# Pairing a minibinder with an exposed strand of RsbW

How do you hold on to the edge of a β-sheet? Its backbone offers hydrogen bonds, but water can satisfy those too, so a binder must line up a strand of its own and find side chains that suit the surroundings. Here the edge lies beside a proline-rich loop and the end of a helix, on the serine/threonine-protein kinase RsbW from Rhizorhabdus histidinilytica. All structures and binding effects here are computed rather than measured, and may be mistaken.

The target sequence: MAESHHASRNARLEEVRALAAFMVSRCEAAGLSADIIAELELALVEAANNIVIHGYEGREDGDIGLTVRIDAERVELELTDRGLPVAADALQPRPVAPDAESGRGMAIIHACVDHVGYHRANGINHLVLIKRINPSADGG

Our starting minibinder, 75 residues long: MILKKLLLKIDDEYSAEAVMVRIGNNYYAIMKLKDKNGELKFGILHKYPSKPSEDLKEILKKMLEEAKEFVKSLQ

A model of the two together, with the target as the first chain:
Amino acid sequence: MAESHHASRNARLEEVRALAAFMVSRCEAAGLSADIIAELELALVEAANNIVIHGYEGREDGDIGLTVRIDAERVELELTDRGLPVAADALQPRPVAPDAESGRGMAIIHACVDHVGYHRANGINHLVLIKRINPSADGG
Amino acid sequence: MILKKLLLKIDDEYSAEAVMVRIGNNYYAIMKLKDKNGELKFGILHKYPSKPSEDLKEILKKMLEEAKEFVKSLQ
């Protein structure tokens, strides 16, 4: 059975570090390697920064929710917000344009995790980042 | 490099695109569901560290089925 842990912070850049510290603490308690945690932290910080900058665009009355789910196979980070919809080009492995509004963070997110899911319903954006803990055998 | 691409018009409001892209040794299966205004409503990117053993077209078809199911959930 996967364990689930939730935190919520105001959508401010200085609060992103608190969300990251929360996630790191949960991953350390679960015994995850430093390399996996470092990649998850990088992906989380970039995703949360994107929500603050592009989702809320300077509004300070919004929140970012984070749910951390860890089991034997994977870590799942679910970010929620009520900001603007995510741009369609956000799911590209590389930036679509050099000056893309999403910036370099989306490329970093795709480099750090194995799965990115996004949906928007009832005015809420859900962004799901999944990193596998147990790598498959070489050559598959 | 785009290896396979499938397009699906679900109805007058929604359409989806699923594509398999190879960059270096990684394979990326990407599905995007958009409304008629071009807004992204549902999307999945899945990274494979090597060529998937399952047929690439079948992987993309499954992603398009998820898009159809999502649209049904909006009803």
């Amino acid at each position: 059975m996967a364990e689930s842990h939730h935190a919520s912070r105001n959508a401010r850049l200085e609060e992103v570090r608190a969300l990251a510290a929360f996630m790191v603490s949960r991953c350390e308690a679960a015994g995850l390697s430093a390399d996996i945690i470092a990649e998850l932290e990088l992906a989380l910080v970039e995703a949360a920064n994107n929500i603050v900058i592009h989702g809320y665009e300077g509004r300070e009355d919004g929140d970012i929710g984070l749910t951390v789910r860890i089991d034997a196979e994977r870590v799942e980070l679910e970010l929620t917000d009520r900001g603007l919809p995510v741009a369609a080009d956000a799911l590209q492995p590389r930036p679509v344009a050099p000056d893309a509004e999403s910036g370099r963070g989306m490329a970093i997110i795709h480099a750090c995790v194995d799965h990115v899911g996004y949906h928007r319903a009832n005015g809420i954006n859900h962004l799901v980042l999944i990193k596998r803990i147990n790598p498959s055998a070489d050559g598959g | 490099m785009i290896l396979k691409k499938l397009l699906l018009k679900i109805d007058d409001e929604y359409s989806a695109e699923a594509v398999m892209v190879r960059i270096g040794n990684n394979y990326y299966a990407i599905m995007k569901l958009k409304d008629k205004n071009g807004e992204l409503k549902f999307g999945i990117l899945h990274k494979y560290p090597s060529k998937p053993s399952e047929d690439l077209k079948e992987i993309l078809k499954k992603m398009l089925e998820e898009a159809k199911e999502f649209v049904k959930s909006l009803q």

The binder's fourth strand runs along the target's edge, with K41, G43, L45 and K47 pairing backbone to backbone with target R120, Y118, V116 and D114. From neighbouring strands, binder I23, Y28 and I30 gather around target P93. This is our first lead, and each design is made from whichever is the current lead.

## The paired strand and its flanks

We begin with L45→F + H46→D, and predicted affinity rises. Both mutations sit on the fourth strand. Leucine touches target P93 and H110, while phenylalanine also reaches L91 and V116, plausibly filling the space between loop, helix and strand more fully. D46 keeps the hydrogen bond to target H115, and binder K32 trades contact with target L91 for a hydrogen bond to Q92. We cannot divide the credit, and both mutations enter the current lead.

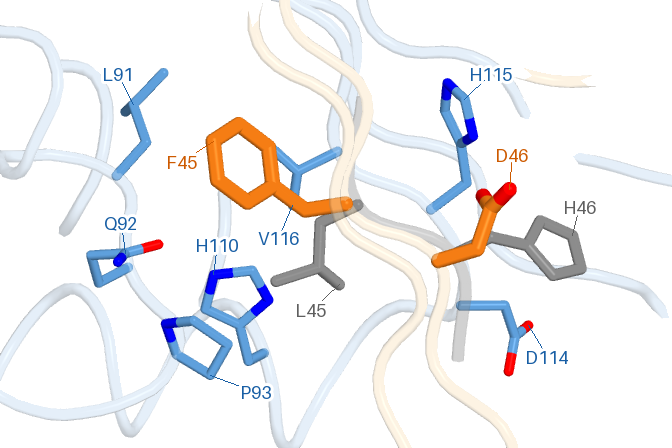
L45→F + H46→D, with old side chains gray, new ones orange and target residues, including L91, P93, H110, H115 and V116, blue. The close-ups each come from a single predicted structure, whose polar contacts are dashed; some don't hold up in repeat predictions, and the text doesn't count them.

Next, E39→N + F70→G is predicted to be severely damaging. In the current lead, loop residue E39 touches target P85 and forms a salt bridge with R120, while F70, on the binder's helix, rests against target H119. The variant cannot be placed reliably on the target. Lost charge, lost packing or a helix loosened by glycine could each contribute.

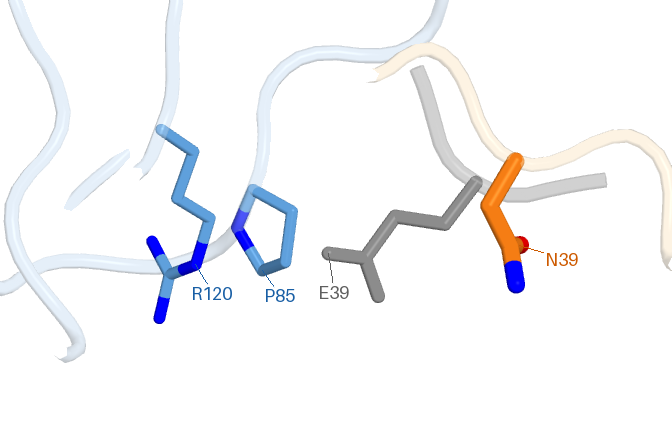
E39→N beside target P85 and R120.

With L40→R + F45→L, predicted affinity falls steeply, and no dependable bound arrangement emerges. The binder's loop residue L40 normally lies against target A88 and Y118, a largely nonpolar setting that may suit arginine poorly. The design also gives up the broad reach of the ring at position 45.

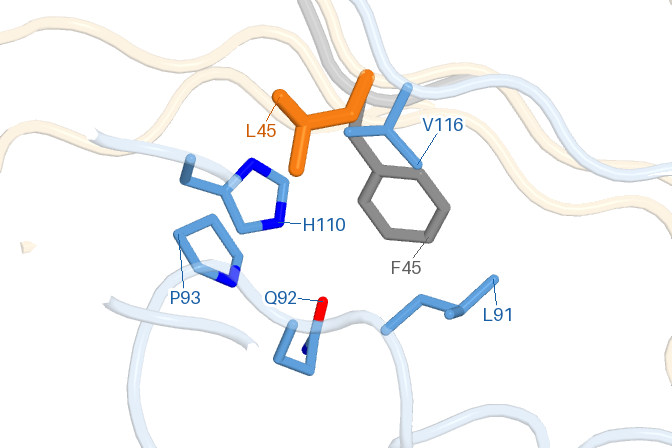
F45→L, laid onto the earlier design's pose, among target L91, P93, H110 and V116.

I30→Q + K47→F is predicted to be very damaging. In the current lead, I30 on the third strand touches target P93, and K47 donates hydrogen bonds to the backbone of target H110, A111 and V113. Carbonyls at the end of a helix generally welcome a positive amine, which phenylalanine lacks, and glutamine brings polarity to the proline contact. Either could matter, since the variant's placement is uncertain.

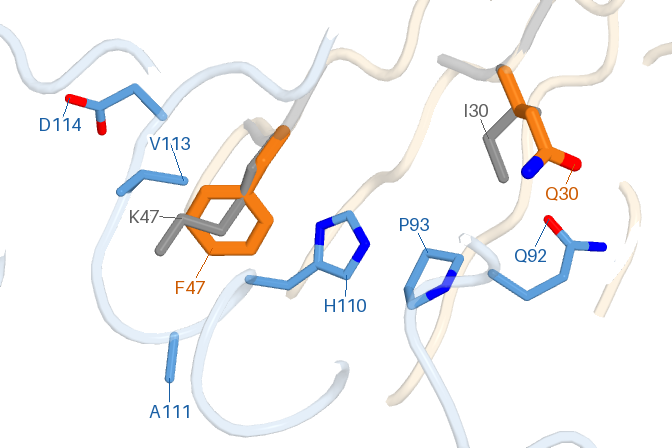
I30→Q + K47→F, laid onto the earlier design's pose, with target P93, H110, A111, V113 and D114.

Now take K41→A + S53→K, which is predicted to be advantageous. Alanine keeps the backbone hydrogen bond to target R120, and loop position 53 has no persistent target contact before or after. Removing a positive charge near an arginine might help, but the contacts do not explain the gain. Both mutations join the current lead.

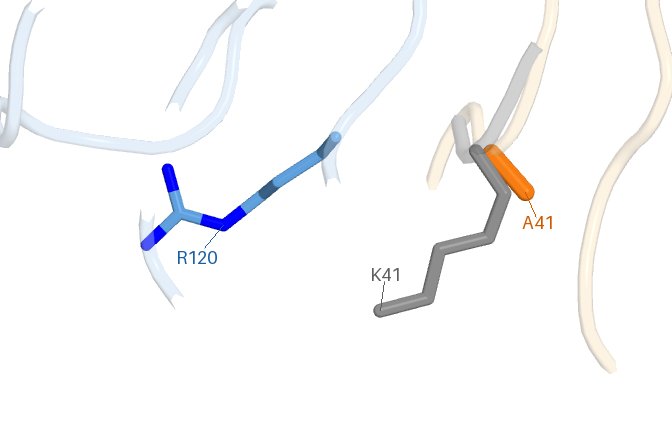
K41→A next to target R120.

For K47→I + F70→Y, predicted affinity falls sharply, leaving no trustworthy model of the complex. Isoleucine cannot reproduce lysine's side-chain hydrogen bonds to the end of the target helix, which is a reasonable explanation. Still, tyrosine adds a hydroxyl to the ring that meets target H119, and we cannot assume that is harmless.

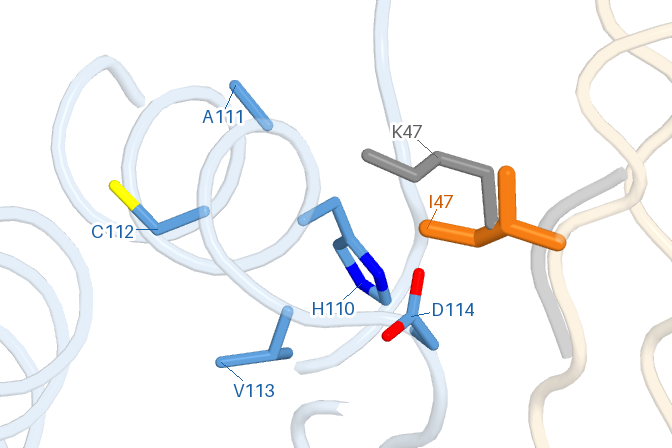
K47→I, laid onto the earlier design's pose, beside target H110 through D114.

## The proline-rich loop and the helix end

K32→E + E39→D is predicted to be damaging. K32, on the third strand, touches target A88 and hydrogen-bonds to Q92. Glutamate keeps the Q92 bond and adds bonds to the backbone of target D89, A90 and L91, while D39 sits more firmly against target P85. However, E32 lies near the negative charge of target D89, and binder I23, L40 and F45 lose contact with target P95, A88 and L91, respectively. Repulsion and lost packing may outweigh the new hydrogen bonds.

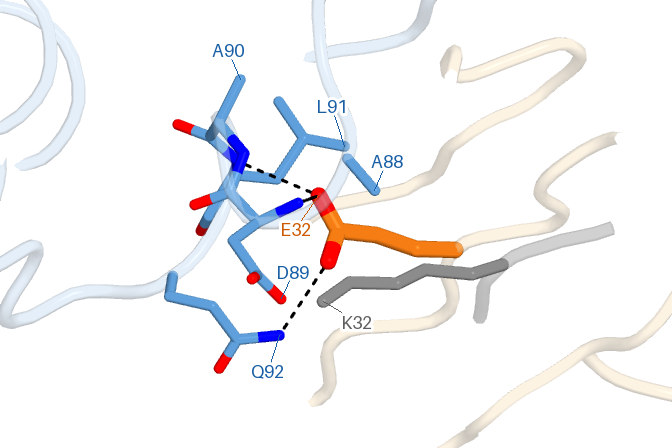
K32→E alongside target A88, D89, A90, L91 and Q92.

When the design carries Y28→K + E39→L, predicted affinity falls a long way, and the binding mode is unresolved. Y28, on the third strand, normally lies against target P93 and H110, and a flexible, charged lysine is probably a poor substitute for its ring. E39 only grazes target P85 in the current lead, so suspicion leans toward position 28, without proof.

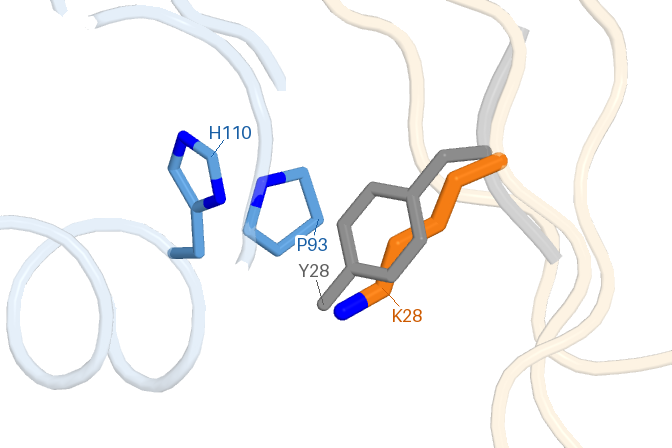
Y28→K near target P93 and H110.

The pair D46→S + K47→Q is predicted to be highly damaging. It replaces the side chains that hydrogen-bond to target H115 and to the backbone around the helix end. Serine and glutamine can both form hydrogen bonds, yet no convincing complex results. Polarity alone may be insufficient here without suitable charge and reach.

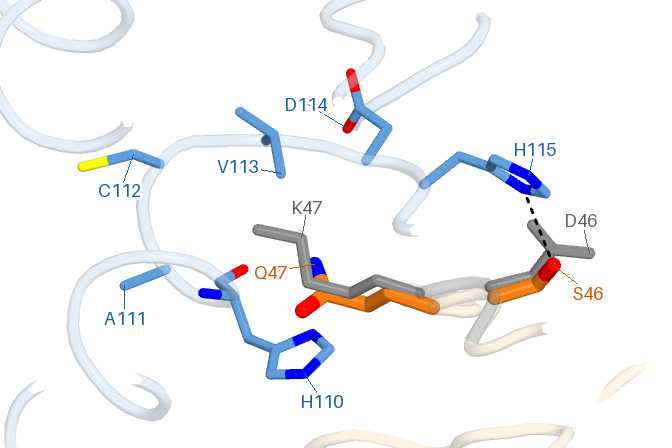
D46→S + K47→Q with target H110 through H115.

With E39→Y + F45→L, predicted affinity falls. Tyrosine makes fuller contact with target P85 than glutamate does. Leucine retains target L91, P93 and H110 but no longer nestles against V116, although their backbone bond survives. Binder K47 also loses its bond to target V113. The smaller side chain at position 45 may cost more than the loop contact returns.

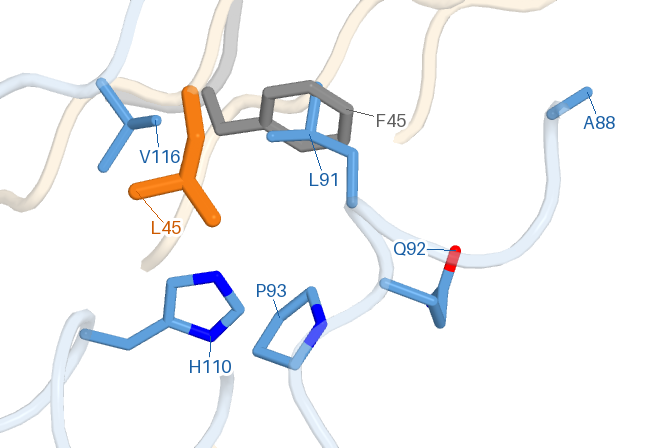
F45→L amid target A88, L91, Q92, P93, H110 and V116.

Y28→F + K32→F is predicted to be strongly damaging. F28 still meets target P93 and H110, and F32 touches target A88 and Q92 but cannot hydrogen-bond to the latter. The design sheds a hydroxyl and a charged amine, yet the modest contact changes do not account for so large an effect.

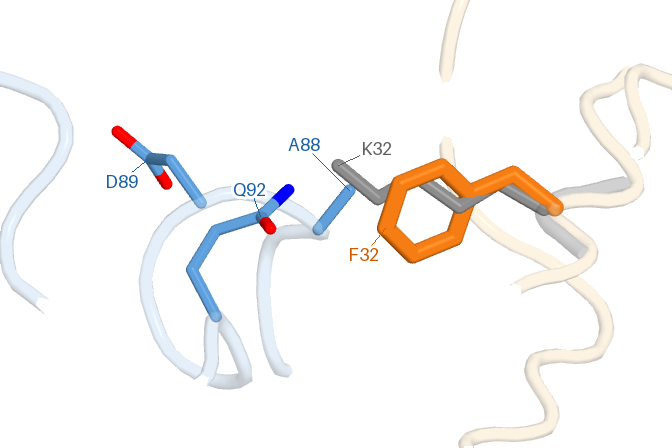
K32→F beside target A88, D89 and Q92.

## Between the loop and the strand

Consider F45→A + D46→E, for which predicted affinity falls. Alanine keeps the backbone bond to target V116 but loses all of the ring's packing, and binder K47 loses its bond to target A111. E46 keeps the hydrogen bond to target H115, lies against it and adds a salt bridge with target R132. Those gains apparently cannot pay for the space left empty next door.

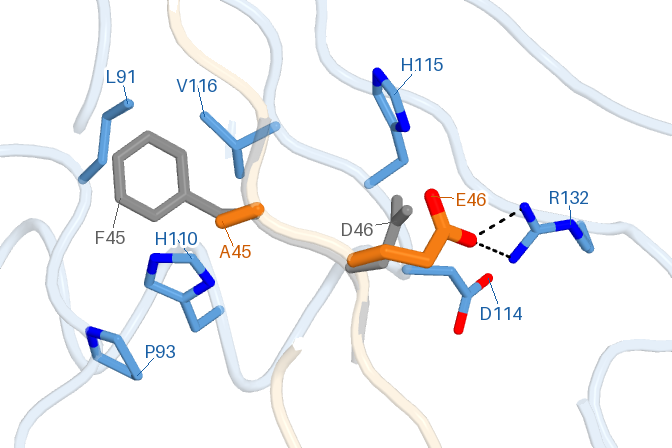
F45→A + D46→E with target L91, P93, H110, H115, V116 and R132.

M1→S + F45→S is predicted to be damaging. Position 1, on the first strand, makes no lasting target contact in either form. S45 preserves strand pairing but none of phenylalanine's side-chain contacts. That loss is the likelier cause, and it comes despite a new hydrogen bond from binder K32 to target A88 and new contact between binder I44 and target H115.

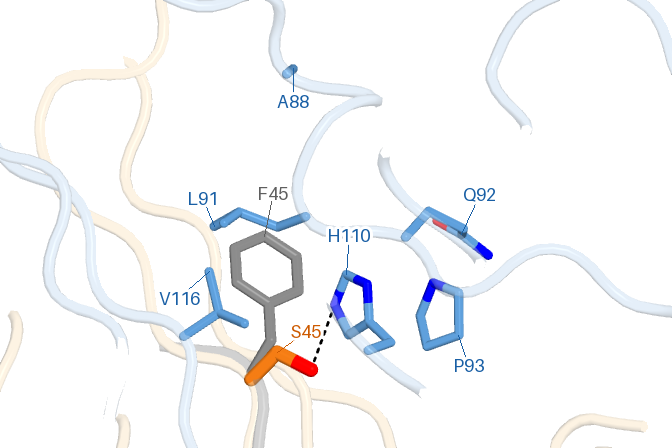
F45→S among target L91, Q92, P93, H110 and V116.

Y28→W + K32→L is predicted to be tolerated, with essentially no change. Tryptophan covers target P93 and H110 as tyrosine does. Leucine keeps contact with target A88 but gives up the hydrogen bond to Q92, which binder F45 now touches. That bond therefore seems dispensable, at least in this combination. The current lead stays as it is.

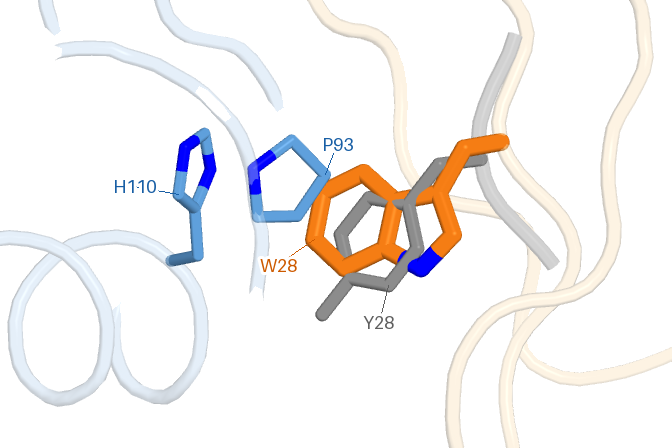
Y28→W against target P93 and H110.

In the design with F45→M + K47→R, predicted affinity falls. Methionine reaches target H110 and V116 but misses L91 and P93. Arginine forms a salt bridge with target D114 while losing lysine's bonds to the backbone of H110, A111 and V113. Binder K32 also lets go of target Q92. Each mutation preserves broad chemical character, which suggests that shape matters too.

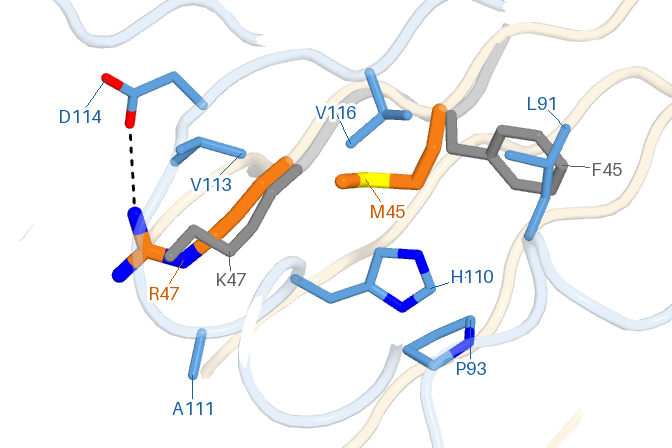
F45→M + K47→R with target L91, P93, H110, A111, V113, D114 and V116.

The combination K34→Y + F45→L is predicted to be damaging. On the third strand, tyrosine turns a glancing contact with target A88 into a fuller one. Leucine loses side-chain contact with target L91 and V116, although binder K32 picks up L91 and a bond to the A88 backbone. As in the earlier returns to leucine, thinner packing at position 45 is a plausible cause.

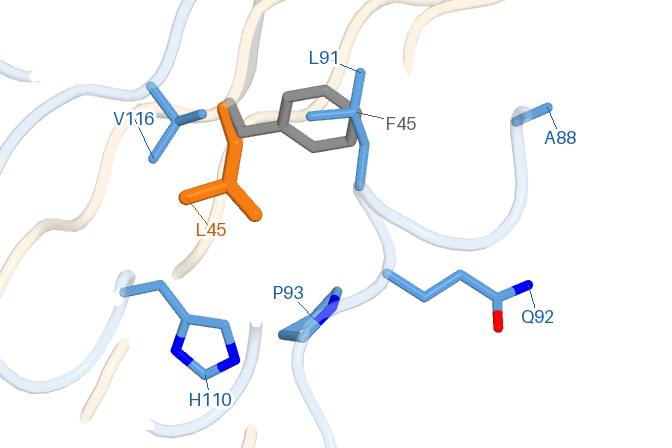
F45→L with target A88, L91, P93, H110 and V116.

## Along the target strand toward R120

With A41→Q + F45→Q, predicted affinity falls heavily. The backbone bonds to target R120 and V116 both remain. Q45 touches target P93 and H110 but loses packing against L91 and V116, and binder K47 loses its bond to target V113. A polar amide may be costly in this largely nonpolar space, though Q41 could share the blame.

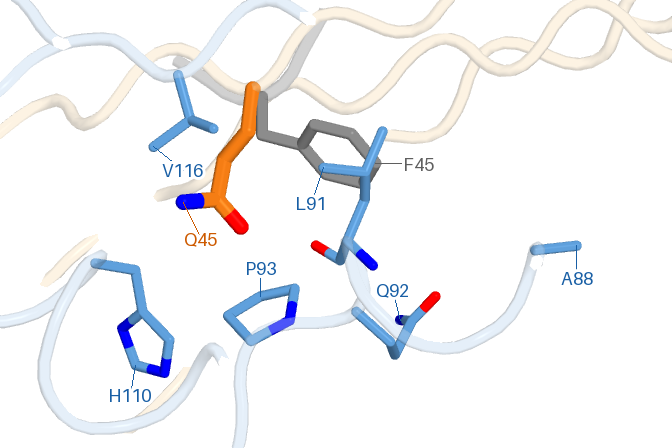
F45→Q near target L91, Q92, P93, H110 and V116.

F42→K + G43→A is predicted to be advantageous. On the fourth strand, F42 only brushes target Y118 and H119, whereas lysine settles against H119. Alanine keeps glycine's backbone bond to target Y118 and may steady the strand by restricting its flexibility. Binder K32 gains a bond to the backbone of target A88, and F45 gains contact with target Q92. The two mutations cannot be judged separately, and both are carried forward.

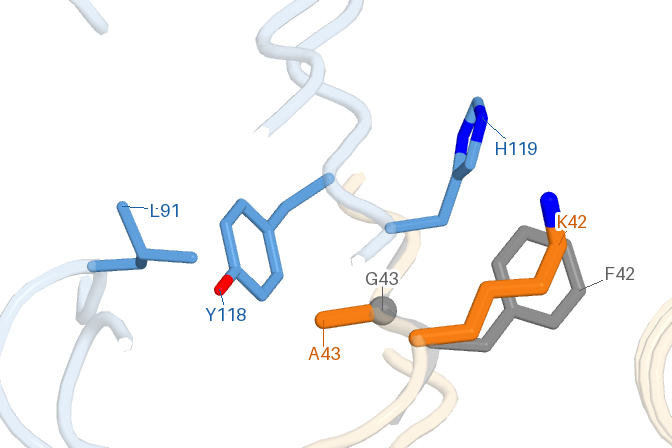
F42→K + G43→A with target L91, Y118 and H119.

## The whole interface

The best design overall carries K41→A + F42→K + G43→A + L45→F + H46→D + S53→K. Its predicted affinity is far above that of the start, and its interface is modelled with confidence.

Its sequence: MILKKLLLKIDDEYSAEAVMVRIGNNYYAIMKLKDKNGELAKAIFDKYPSKPKEDLKEILKKMLEEAKEFVKSLQ

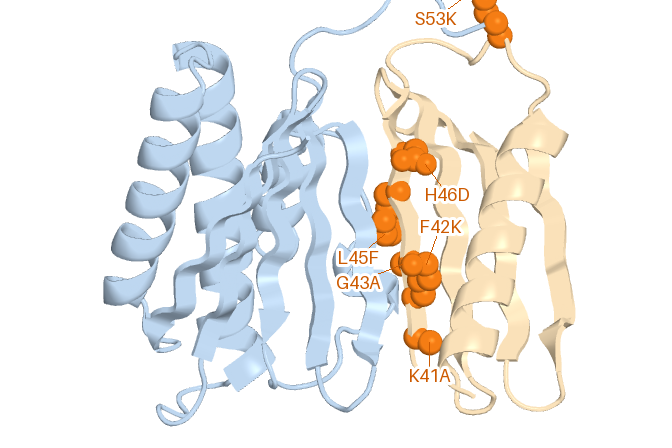
The final complex, with the target pale blue, the binder pale orange and side chains that differ from the start as orange spheres.

So what does this target want? Because the mutations come in pairs, lessons about single positions are inferences. The predictions favor a binder strand whose positions 41, 43, 45 and 47 pair with target R120, Y118, V116 and D114. On that strand they favor phenylalanine at 45, spanning target L91, P93, H110 and V116, and lysine at 47, reaching the carbonyls at the helix end. Alanines at 41 and 43, lysine at 42 against target H119 and aspartate at 46 bonded to target H115 complete the preferred strand.

Around it, the predictions favor nonpolar cover for target P93 from binder I23, I30 and an aromatic residue at 28, either tyrosine or, alongside L32, tryptophan. They also favor keeping binder L40 against target A88 and Y118, and binder F70 against target H119. They argue against smaller, more flexible or polar side chains at 45, against replacing lysine at 47, and against a negative charge at 32 beside target D89. Added hydrogen bonds or salt bridges are not expected to help when they come at the cost of the central packing.